Student: The target is a TetR family transcriptional regulator from Alphaproteobacteria.

Target sequence: MSETLQVPGLPPGLTPARRTQAERSDESGRRLLDATAKVVAEGGVSAATFEAIGRSAGYSRGLATQKFGSKDGLIEALIADLQERQAQMLVLHHIDDRPGLEAVLAYVDLYLSHLREEQATRAYFMLLAGAVADASPLRAAFARTHEAVKARLAELVMRGQAEGGIRREIDPQSAALMVGGLLLGLSVQWLVDPDIDLDAIRRTSLDTLRLAFAPGPATEHA

Starting nanobody: EVQLLESGGGEVQPGGSLRLSCAASGFTLSSYFMSWYRQAPGKQREWVSTINTEGHPRYAESVKGRFTISRDNAKNTLYLQMSSLRAEDTAVYYCAAFRYDRTLGEQTDYWGQGTLVTVKP

This is the structural model for those sequences.
């Protein structure tokens, strides 16, 4: 699995040898977040205790408590970290440099191509399922993440419409919800049944979205 | 009333430069995705450039490096600085504005009347 997605917030081109004491403290926080993702992915949300996380990261339970305050604080930090990792993937793959339709398709392609990443994907959706099932304060953190994704997809759709590459009849907010819903649903399906042919689903999803979003011959502007 | 009024077109020699303007009235230009399109005689209208609400520009491959889109929010005006002009740039150039109102769930688009750019053969 890709380990390159676990250095969020560090700009490309910086070397570790130039890091400050504050940046080294940030490294222990990142290692604790990685351990949290691993513990959740392997044993579920109920396994994510400070003791288990500290043991997995090679730190004391006390350090985890000091850094994150509470289990909910740690889980909120993990949710934010996973979202930031995805945002960095979009930058690395130049989503903003593409025509709007191609940017939407690349977003979907990137998401589905990396869905097999066991730890981060599994942890994210196990936490989401727990938050939905319970009256959890974590629902707000997920809602913020999902709103950011919807806003980003809607902006790409609007950009494609301004460029003439996406049909003007598409409602950007509804399209963003549809694409987001497709990705969430496929993620759940894959977590339930890892034998699903993700390559076939990826191709079908991209072909379907292209047909639905691309202008027909009659969509020329007058 | 809403209007987009293009100006600055004319005749130019190959390699020359022109600056197109699009004055917007009846709406705030910076709230919209603003685009330039062009239509050569006998051809379909094609996209040239777009600047988003945050000021980030994008360009068609055929004009990248030669054209620069910009806006002046105080004047409510969109610009297209064209340089290194070629005969294939001859077209009527149109200003367009696109917005999605999230509260109403409505899309709005406005088009200008166009300004002719002729690059002499």
């Amino acid at each position: 699995m890709s380990e390159t997605l676990q250095v969020p917030g560090l700009p490309p081109g910086l070397t570790p040898a130039r890091r400050t004491q504050a940046e080294r403290s940030d490294e222990s926080g990142r290692r604790l977040l990685d351990a949290t993702a691993k513990v959740v992915a392997e044993g579920g949300v109920s396994a994510a205790t400070f003791e288990a996380i500290g043991r997995s990261a090679g730190y004391s339970r006390g350090l985890a408590t000091q850094k994150f305050g509470s289990k909910d604080g740690l889980i909120e930090a993990l949710i934010a970290d996973l979202q930031e990792r995805q945002a960095q993937m979009l930058v690395l793959h130049h989503i903003d440099d593409r025509p709007g339709l191609e940017a939407v398709l690349a977003y979907v392609d990137l998401y589905l191509s990396h869905l097999r990443e066991e730890q981060a994907t599994r942890a994210y959706f196990m936490l989401l399922a727990g938050a939905v099932a319970d009256a959890s304060p974590l629902r707000a953190a997920f809602a913020r993440t999902h709103e950011a994704v919807k806003a980003r997809l809607a902006e790409l759709v609007m950009r494609g419409q301004a460029e003439g590459g996406i049909r003007r009849e598409i409602d950007p907010q509804s399209a963003a919800l549809m694409v987001g819903g497709l990705l969430l649903g496929l993620s759940v399906q894959w977590l339930v049944d890892p034998d699903i042919d993700l390559d076939a689903i990826r191709r079908t999803s991209l072909d379907t979205l292209r047909l639905a979003f691309a202008p027909g011959p009659a969509t020329e502007h007058a | 009333e809403v209007q987009l009024l293009e100006s600055g077109g004319g005749e130019v020699q190959p390699g020359g430069s022109l600056r197109l303007s699009c004055a917007a009235s009846g709406f705030t230009l910076s709230s919209y995705f603003m685009s330039w399109y062009r239509q050569a005689p006998g051809k379909q209208r094609e996209w040239v450039s777009t600047i988003n609400t945050e000021g980030h520009p994008r360009y068609a491959e055929s004009v990248k490096g030669r054209f620069t889109i910009s806006r002046d929010n105080a004047k409510n005006t969109l610009y297209l600085q064209m340089s290194s002009l070629r005969a294939e740039d001859t077209a009527v150039y149109y200003c367009a504005a696109f917005r999605y109102d999230r509260t109403l769930g409505e899309q709005t688009d406005y088009w200008g009347q166009g300004t002719l750019v002729t690059v002499k053969p």

Tutor: All the structures and effects we discuss are computed rather than measured, so real binding may differ.

Student: Numbering each chain sequentially, what do the nanobody replacements F33G and R102L do?

Tutor: They are predicted to be strongly deleterious. In the starting design, our baseline, F33 in CDR1 rests against the target's helical M158, R159 and A162, while R102 in CDR3 forms a salt bridge with target E147. The mutant cannot be placed reliably. Glycine removes the ring and leucine the charge, and either loss could be responsible.

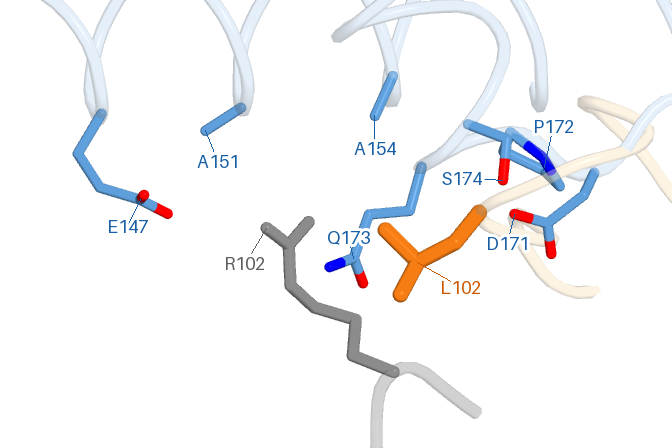
R102L overlaid on the baseline pose near target E147 and D171, with the old side chain gray, the new one orange and target residues blue. In every panel, a dashed line is a polar contact in that particular model; the discussion ignores those that don't recur across predictions.

Student: What about R58S with R102S?

Tutor: This mutant is also predicted to be strongly deleterious. R58 in CDR2 hydrogen-bonds to the target backbone at D97 and R98, lies against target R159 despite their like charges, and pairs with target E163. Serine is probably too short to do any of this, and the bridge from binder R102 goes too. No dependable pose remains.

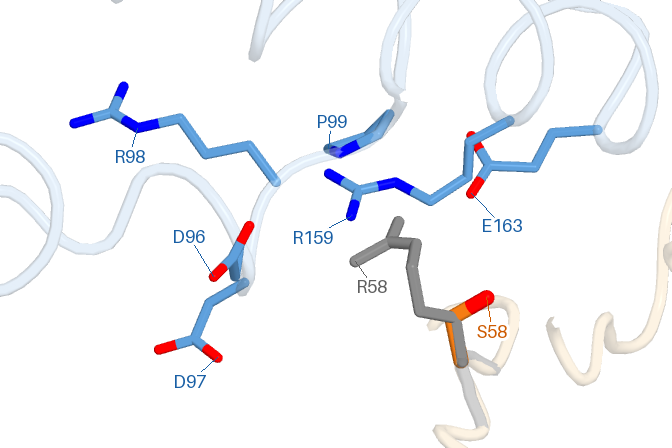
R58S overlaid on the baseline pose, beside target D97, R98, R159 and E163.

Student: How does R58Y fare alongside F98W?

Tutor: The prediction is strongly deleterious, with no trustworthy placement. Tyrosine keeps bulk at binder position 58 but has no positive charge for target E163. In CDR3, F98 touches target A162, where a larger tryptophan might crowd the helix. The two effects cannot be separated.

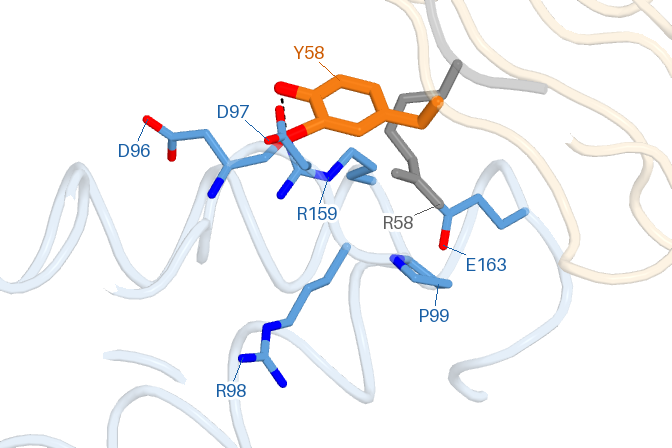
R58Y with target D97, R98, R159 and E163.

Student: And Y100D with D109E, both in CDR3?

Tutor: Together they are predicted to be highly deleterious. The baseline's Y100 lies across target M158, D171, P172 and Q173 and hydrogen-bonds to D171, while its D109 forms a salt bridge with target R168. The mutant's pose is uncertain, but aspartate would remove the ring and bring a negative charge near target D171. Glutamate keeps the charge at 109, though its extra length might disturb the pairing.

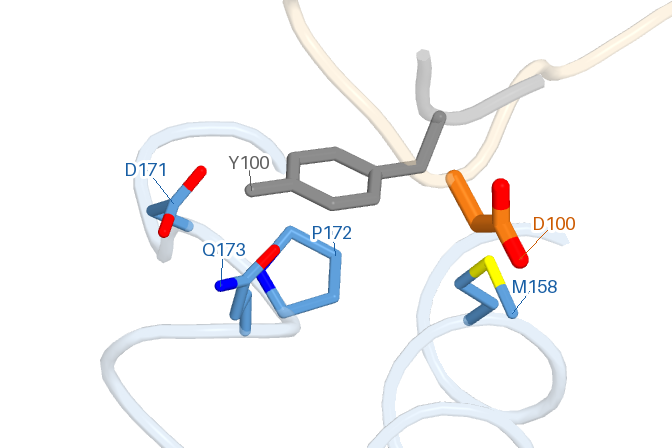
Y100D superimposed on the baseline pose, among target M158, D171, P172 and Q173.

Student: Suppose R58Y comes with T28A.

Tutor: That is predicted to be strongly deleterious, and again no clear pose emerges. Binder T28 in CDR1 has no persistent contact with the target, so suspicion falls on losing the arginine's hydrogen bonds and salt bridge. An effect of alanine on the shape of CDR1 remains possible.

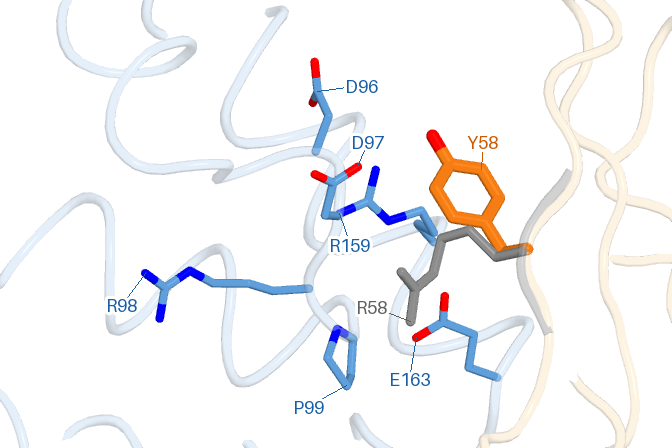
R58Y placed on the baseline pose, near target D97, R98, R159 and E163.

Student: What happens with F33S and R58F?

Tutor: A large deleterious effect is predicted. Serine gives up the ring that covers target M158, R159 and A162, while phenylalanine cannot reproduce arginine's polar links to target D97, R98 and E163. With no reliable structure for the mutant, this is an inference from the baseline contacts.

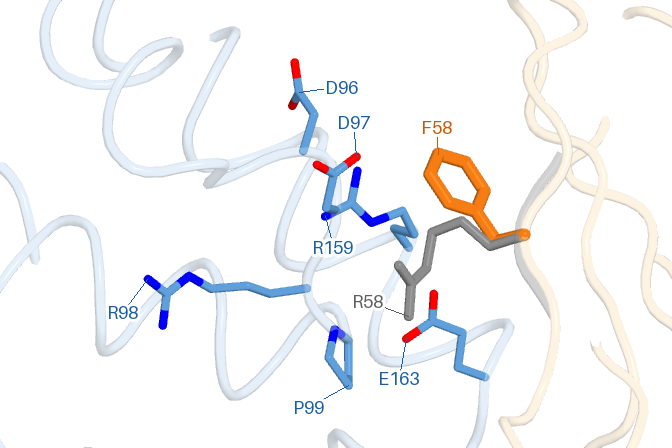
R58F overlaid on the baseline pose, with target D97, R98, R159 and E163.

Student: What do Y100F and Q107P give?

Tutor: They are predicted to be beneficial, and this mutant becomes the baseline. Binder F100 lacks the hydroxyl that bonded to target D171 and now sits against I170, D171 and P172. In the same CDR3, Q107 hydrogen-bonded to target Q161 and the backbone of R168 and I170, whereas proline simply leans on R168 and E169.

Elsewhere, binder N52 gains a hydrogen bond to target E155 and binder F98 reaches target Q161, while the bridge to target E147 disappears. Proline may hold CDR3 in a useful shape, but neither replacement is tested alone.

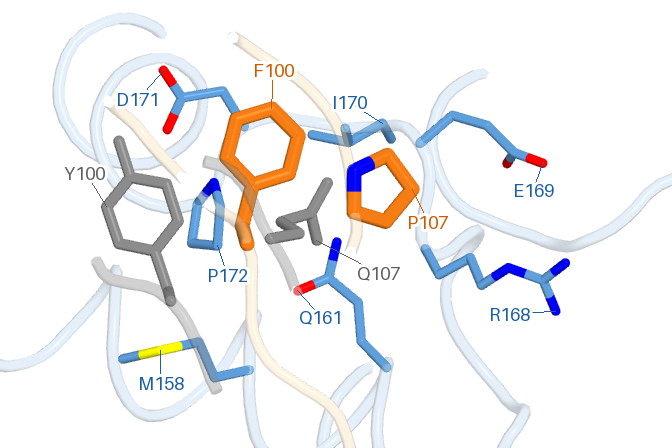
Y100F and Q107P with target Q161 and the loop from R168 to P172.

Student: On that baseline, what about F98M and E106K?

Tutor: This pair is predicted to be beneficial too, and both replacements are carried forward. Binder F98 touched target Q161 and R168, and methionine keeps both while adding A162, perhaps because a flexible chain follows the helix better than a rigid ring. Binder position 106 makes no lasting contact as either residue, so the contacts do not explain any contribution from its charge reversal.

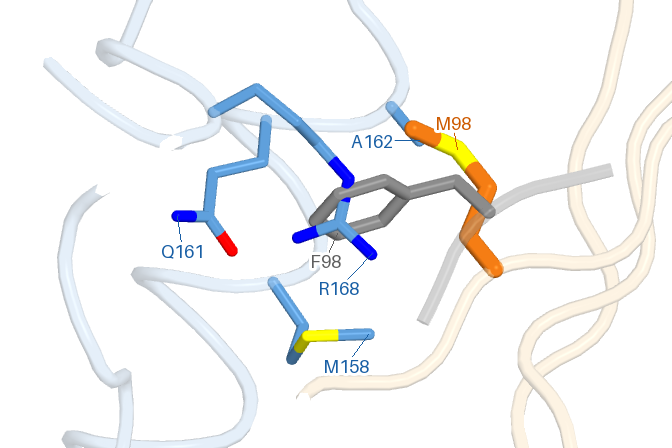
F98M beside target M158, Q161, A162 and R168.

Student: How about T50V with R99W?

Tutor: The mutant is predicted to be strongly deleterious, so the baseline stays. Binder position 50 in CDR2 touches target A162 as either threonine or valine. In CDR3, R99 only grazed target M158 and R168, and tryptophan finds no consistent partner. The nanobody shifts, gaining some contacts, but its F100 leaves target I170 and its R102 loses a salt bridge that the baseline makes with target D171. The bulky tryptophan may reshape CDR3, although the local contacts do not settle the cause.

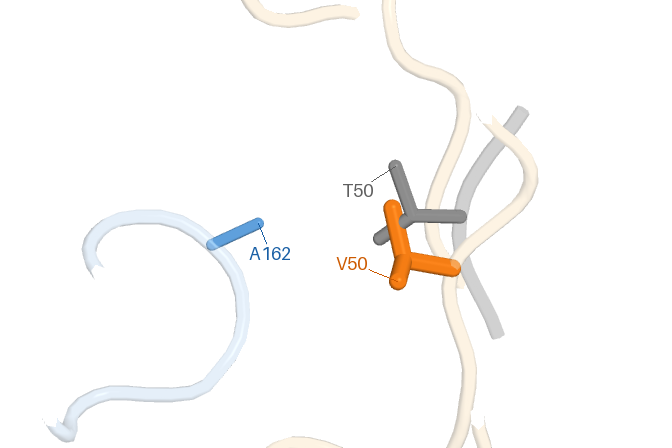
T50V next to target A162.

Student: What if S35N is combined with F100Y?

Tutor: The predicted effect is beneficial, making this the new baseline. Restoring the binder's tyrosine recovers the hydrogen bond to target D171 and the packing with M158 and Q173. Position 35 in CDR1 only brushes target A162 before and after.

Binder Y37 also gains a hydrogen bond to target R168, and binder R58 and M98 reach target P99 and M158, respectively. In exchange, binder M98 and P107 leave target R168, and binder R102 loses its bridge to target D171. The hydroxyl is a plausible contributor, but asparagine may act indirectly.

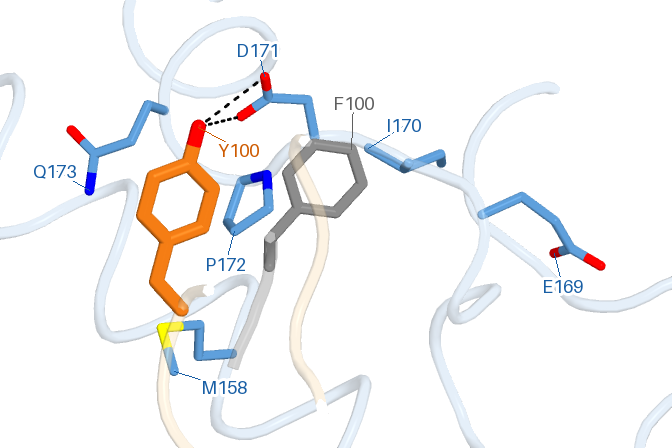
F100Y among target M158, D171, P172 and Q173.

Student: What is expected of F33S with H56R?

Tutor: They are predicted to be strongly deleterious. The baseline's F33 covers target E155, M158 and R159, and its H56 in CDR2 lightly touches target D96. Neither new side chain holds a contact. The nanobody moves, losing hydrogen bonds to target E155, R168 and the D97 backbone despite a few gains elsewhere. This suggests that the ring helps seat the binder on the helix, though H56R may share the blame.

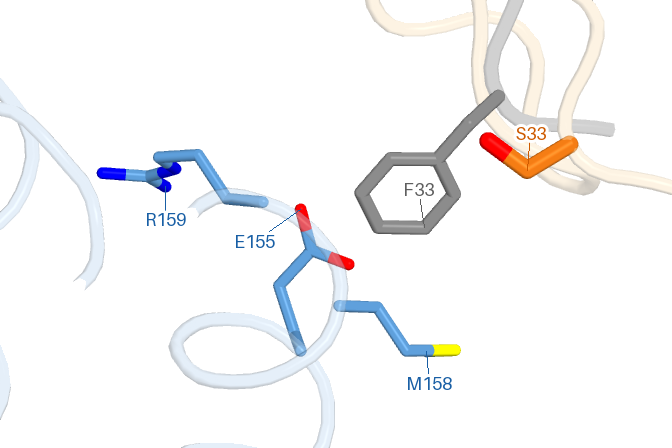
F33S facing target E155, M158 and R159.

Student: And Y100K together with G105H?

Tutor: Here the prediction is highly deleterious. Lysine at binder position 100 retains only target M158, giving up D171, P172 and Q173. A positive charge near that aspartate apparently cannot substitute for a broad ring. Position 105 in CDR3 skims the target loop around I170 as either residue, but losing glycine could restrict the binder's backbone.

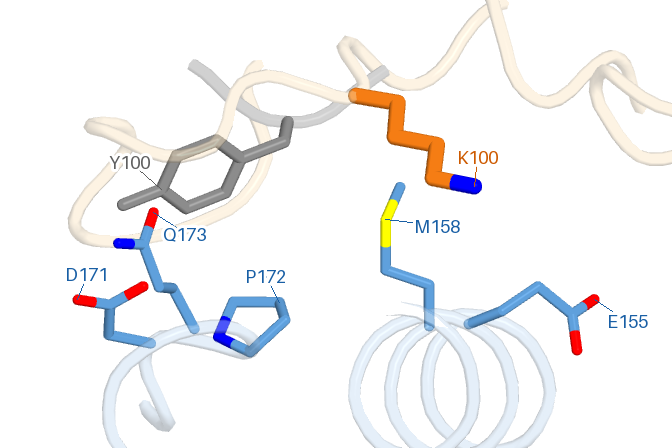
Y100K with target M158, D171, P172 and Q173.

Student: What follows from Y100A and D109T?

Tutor: A strongly deleterious result is predicted, without a credible pose. Alanine is too small to span the target surface from M158 to Q173, and neutral threonine cannot form the salt bridge to target R168. Either loss, or both, could unseat CDR3.

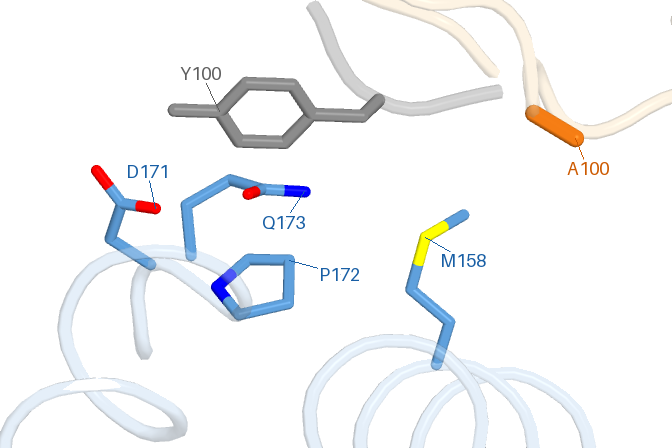
Y100A superimposed on the baseline pose, near target M158, D171, P172 and Q173.

Student: How do R58L and G105R compare with the baseline?

Tutor: They are predicted to be strongly deleterious. Leucine still touches target R159 but loses the backbone bonds to D97 and R98, the contact with P99 and the bridge to E163. Hydrophobic contact alone seems insufficient here. The binder's new R105 finds no stable partner where glycine skimmed the target loop, and its P107 comes off target P172, so both replacements may cost something.

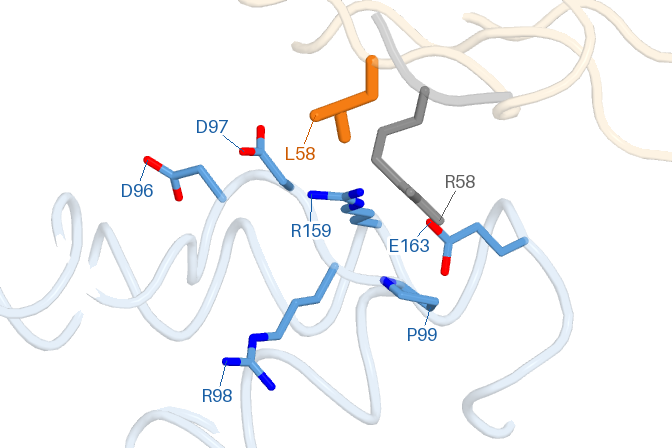
R58L beside target D97, R98, P99, R159 and E163.

Student: What about R58Y paired with M98Y?

Tutor: This mutant is predicted to be deleterious, though less severely. Binder Y58 stays against target R159 and hydrogen-bonds to E155, but lacks arginine's other links. Binder Y98 keeps target M158, trades A162 for Q161 and R168, and hydrogen-bonds to Q161. As the pose shifts, binder Y100 loses target M158, Q173 and its bond to D171. The new hydrogen bonds apparently do not make up for those losses.

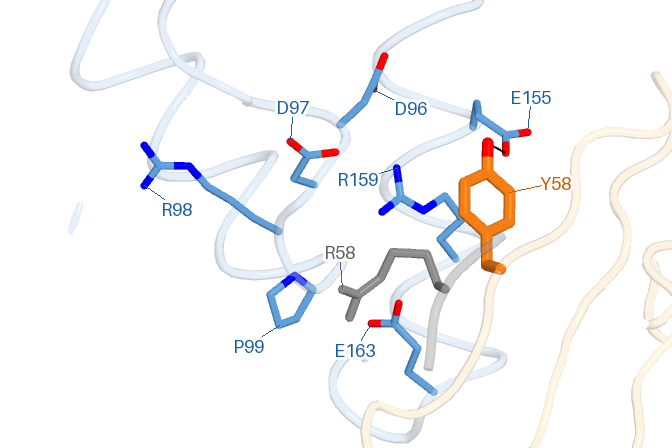
R58Y among target D97, R98, E155, R159 and E163.

Student: And N35L with K106E?

Tutor: The predicted effect is strongly deleterious. Binder L35 presses on target A162, which asparagine only brushed, while binder E106 loses lysine's faint contacts with target R168, I170 and P172. The nanobody repositions, separating its Y100 from target D171 and its R58 from target P99. Leucine may wedge against the helix, or the negative charge may be unwelcome near the target's acidic loop residues.

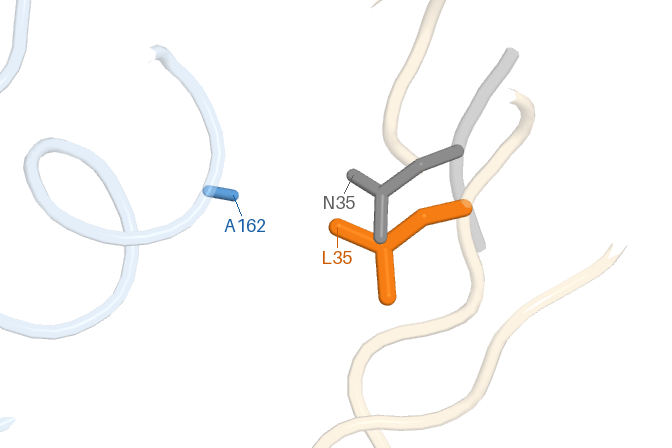
N35L next to target A162.

Student: Which design comes out best overall?

Tutor: The one carrying S35N, F98M, E106K and Q107P, with its original Y100 restored. It is predicted to be far better than the start, and its interface is modelled with confidence.

Final nanobody: EVQLLESGGGEVQPGGSLRLSCAASGFTLSSYFMNWYRQAPGKQREWVSTINTEGHPRYAESVKGRFTISRDNAKNTLYLQMSSLRAEDTAVYYCAAMRYDRTLGKPTDYWGQGTLVTVKP

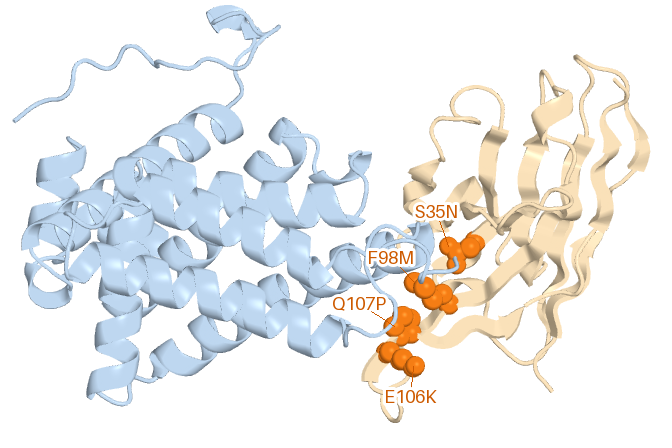
The whole final complex, with the target pale blue, the binder pale orange and side chains that differ from the start as orange spheres.

Student: So what does this target want from a binder?

Tutor: The predictions favor covering the target helix from E155 to E163 with aromatic side chains at binder positions 33 and 47 and a flexible, nonpolar methionine at 98. Around that patch, binder Y37 hydrogen-bonds to the target's A162 backbone and R168, and binder N52 to target E155. At binder position 58 they favor arginine, which can reach both the target backbone at D97 and R98 and the charge of E163.

Along the target's R168 to Q173 stretch, they favor a ring at binder position 100, preferably tyrosine for its bond to target D171, with proline at 107 against target P172 and aspartate at 109 opposite target R168. Binder N35 and K106 belong to the favored combination despite little direct contact.

The predictions disfavor shrinking the binder's F33, replacing its R58 or removing its ring at 100, and they suggest caution with leucine at 35 or tryptophan at 99. Because the replacements come in pairs, each preference for a single position remains an inference.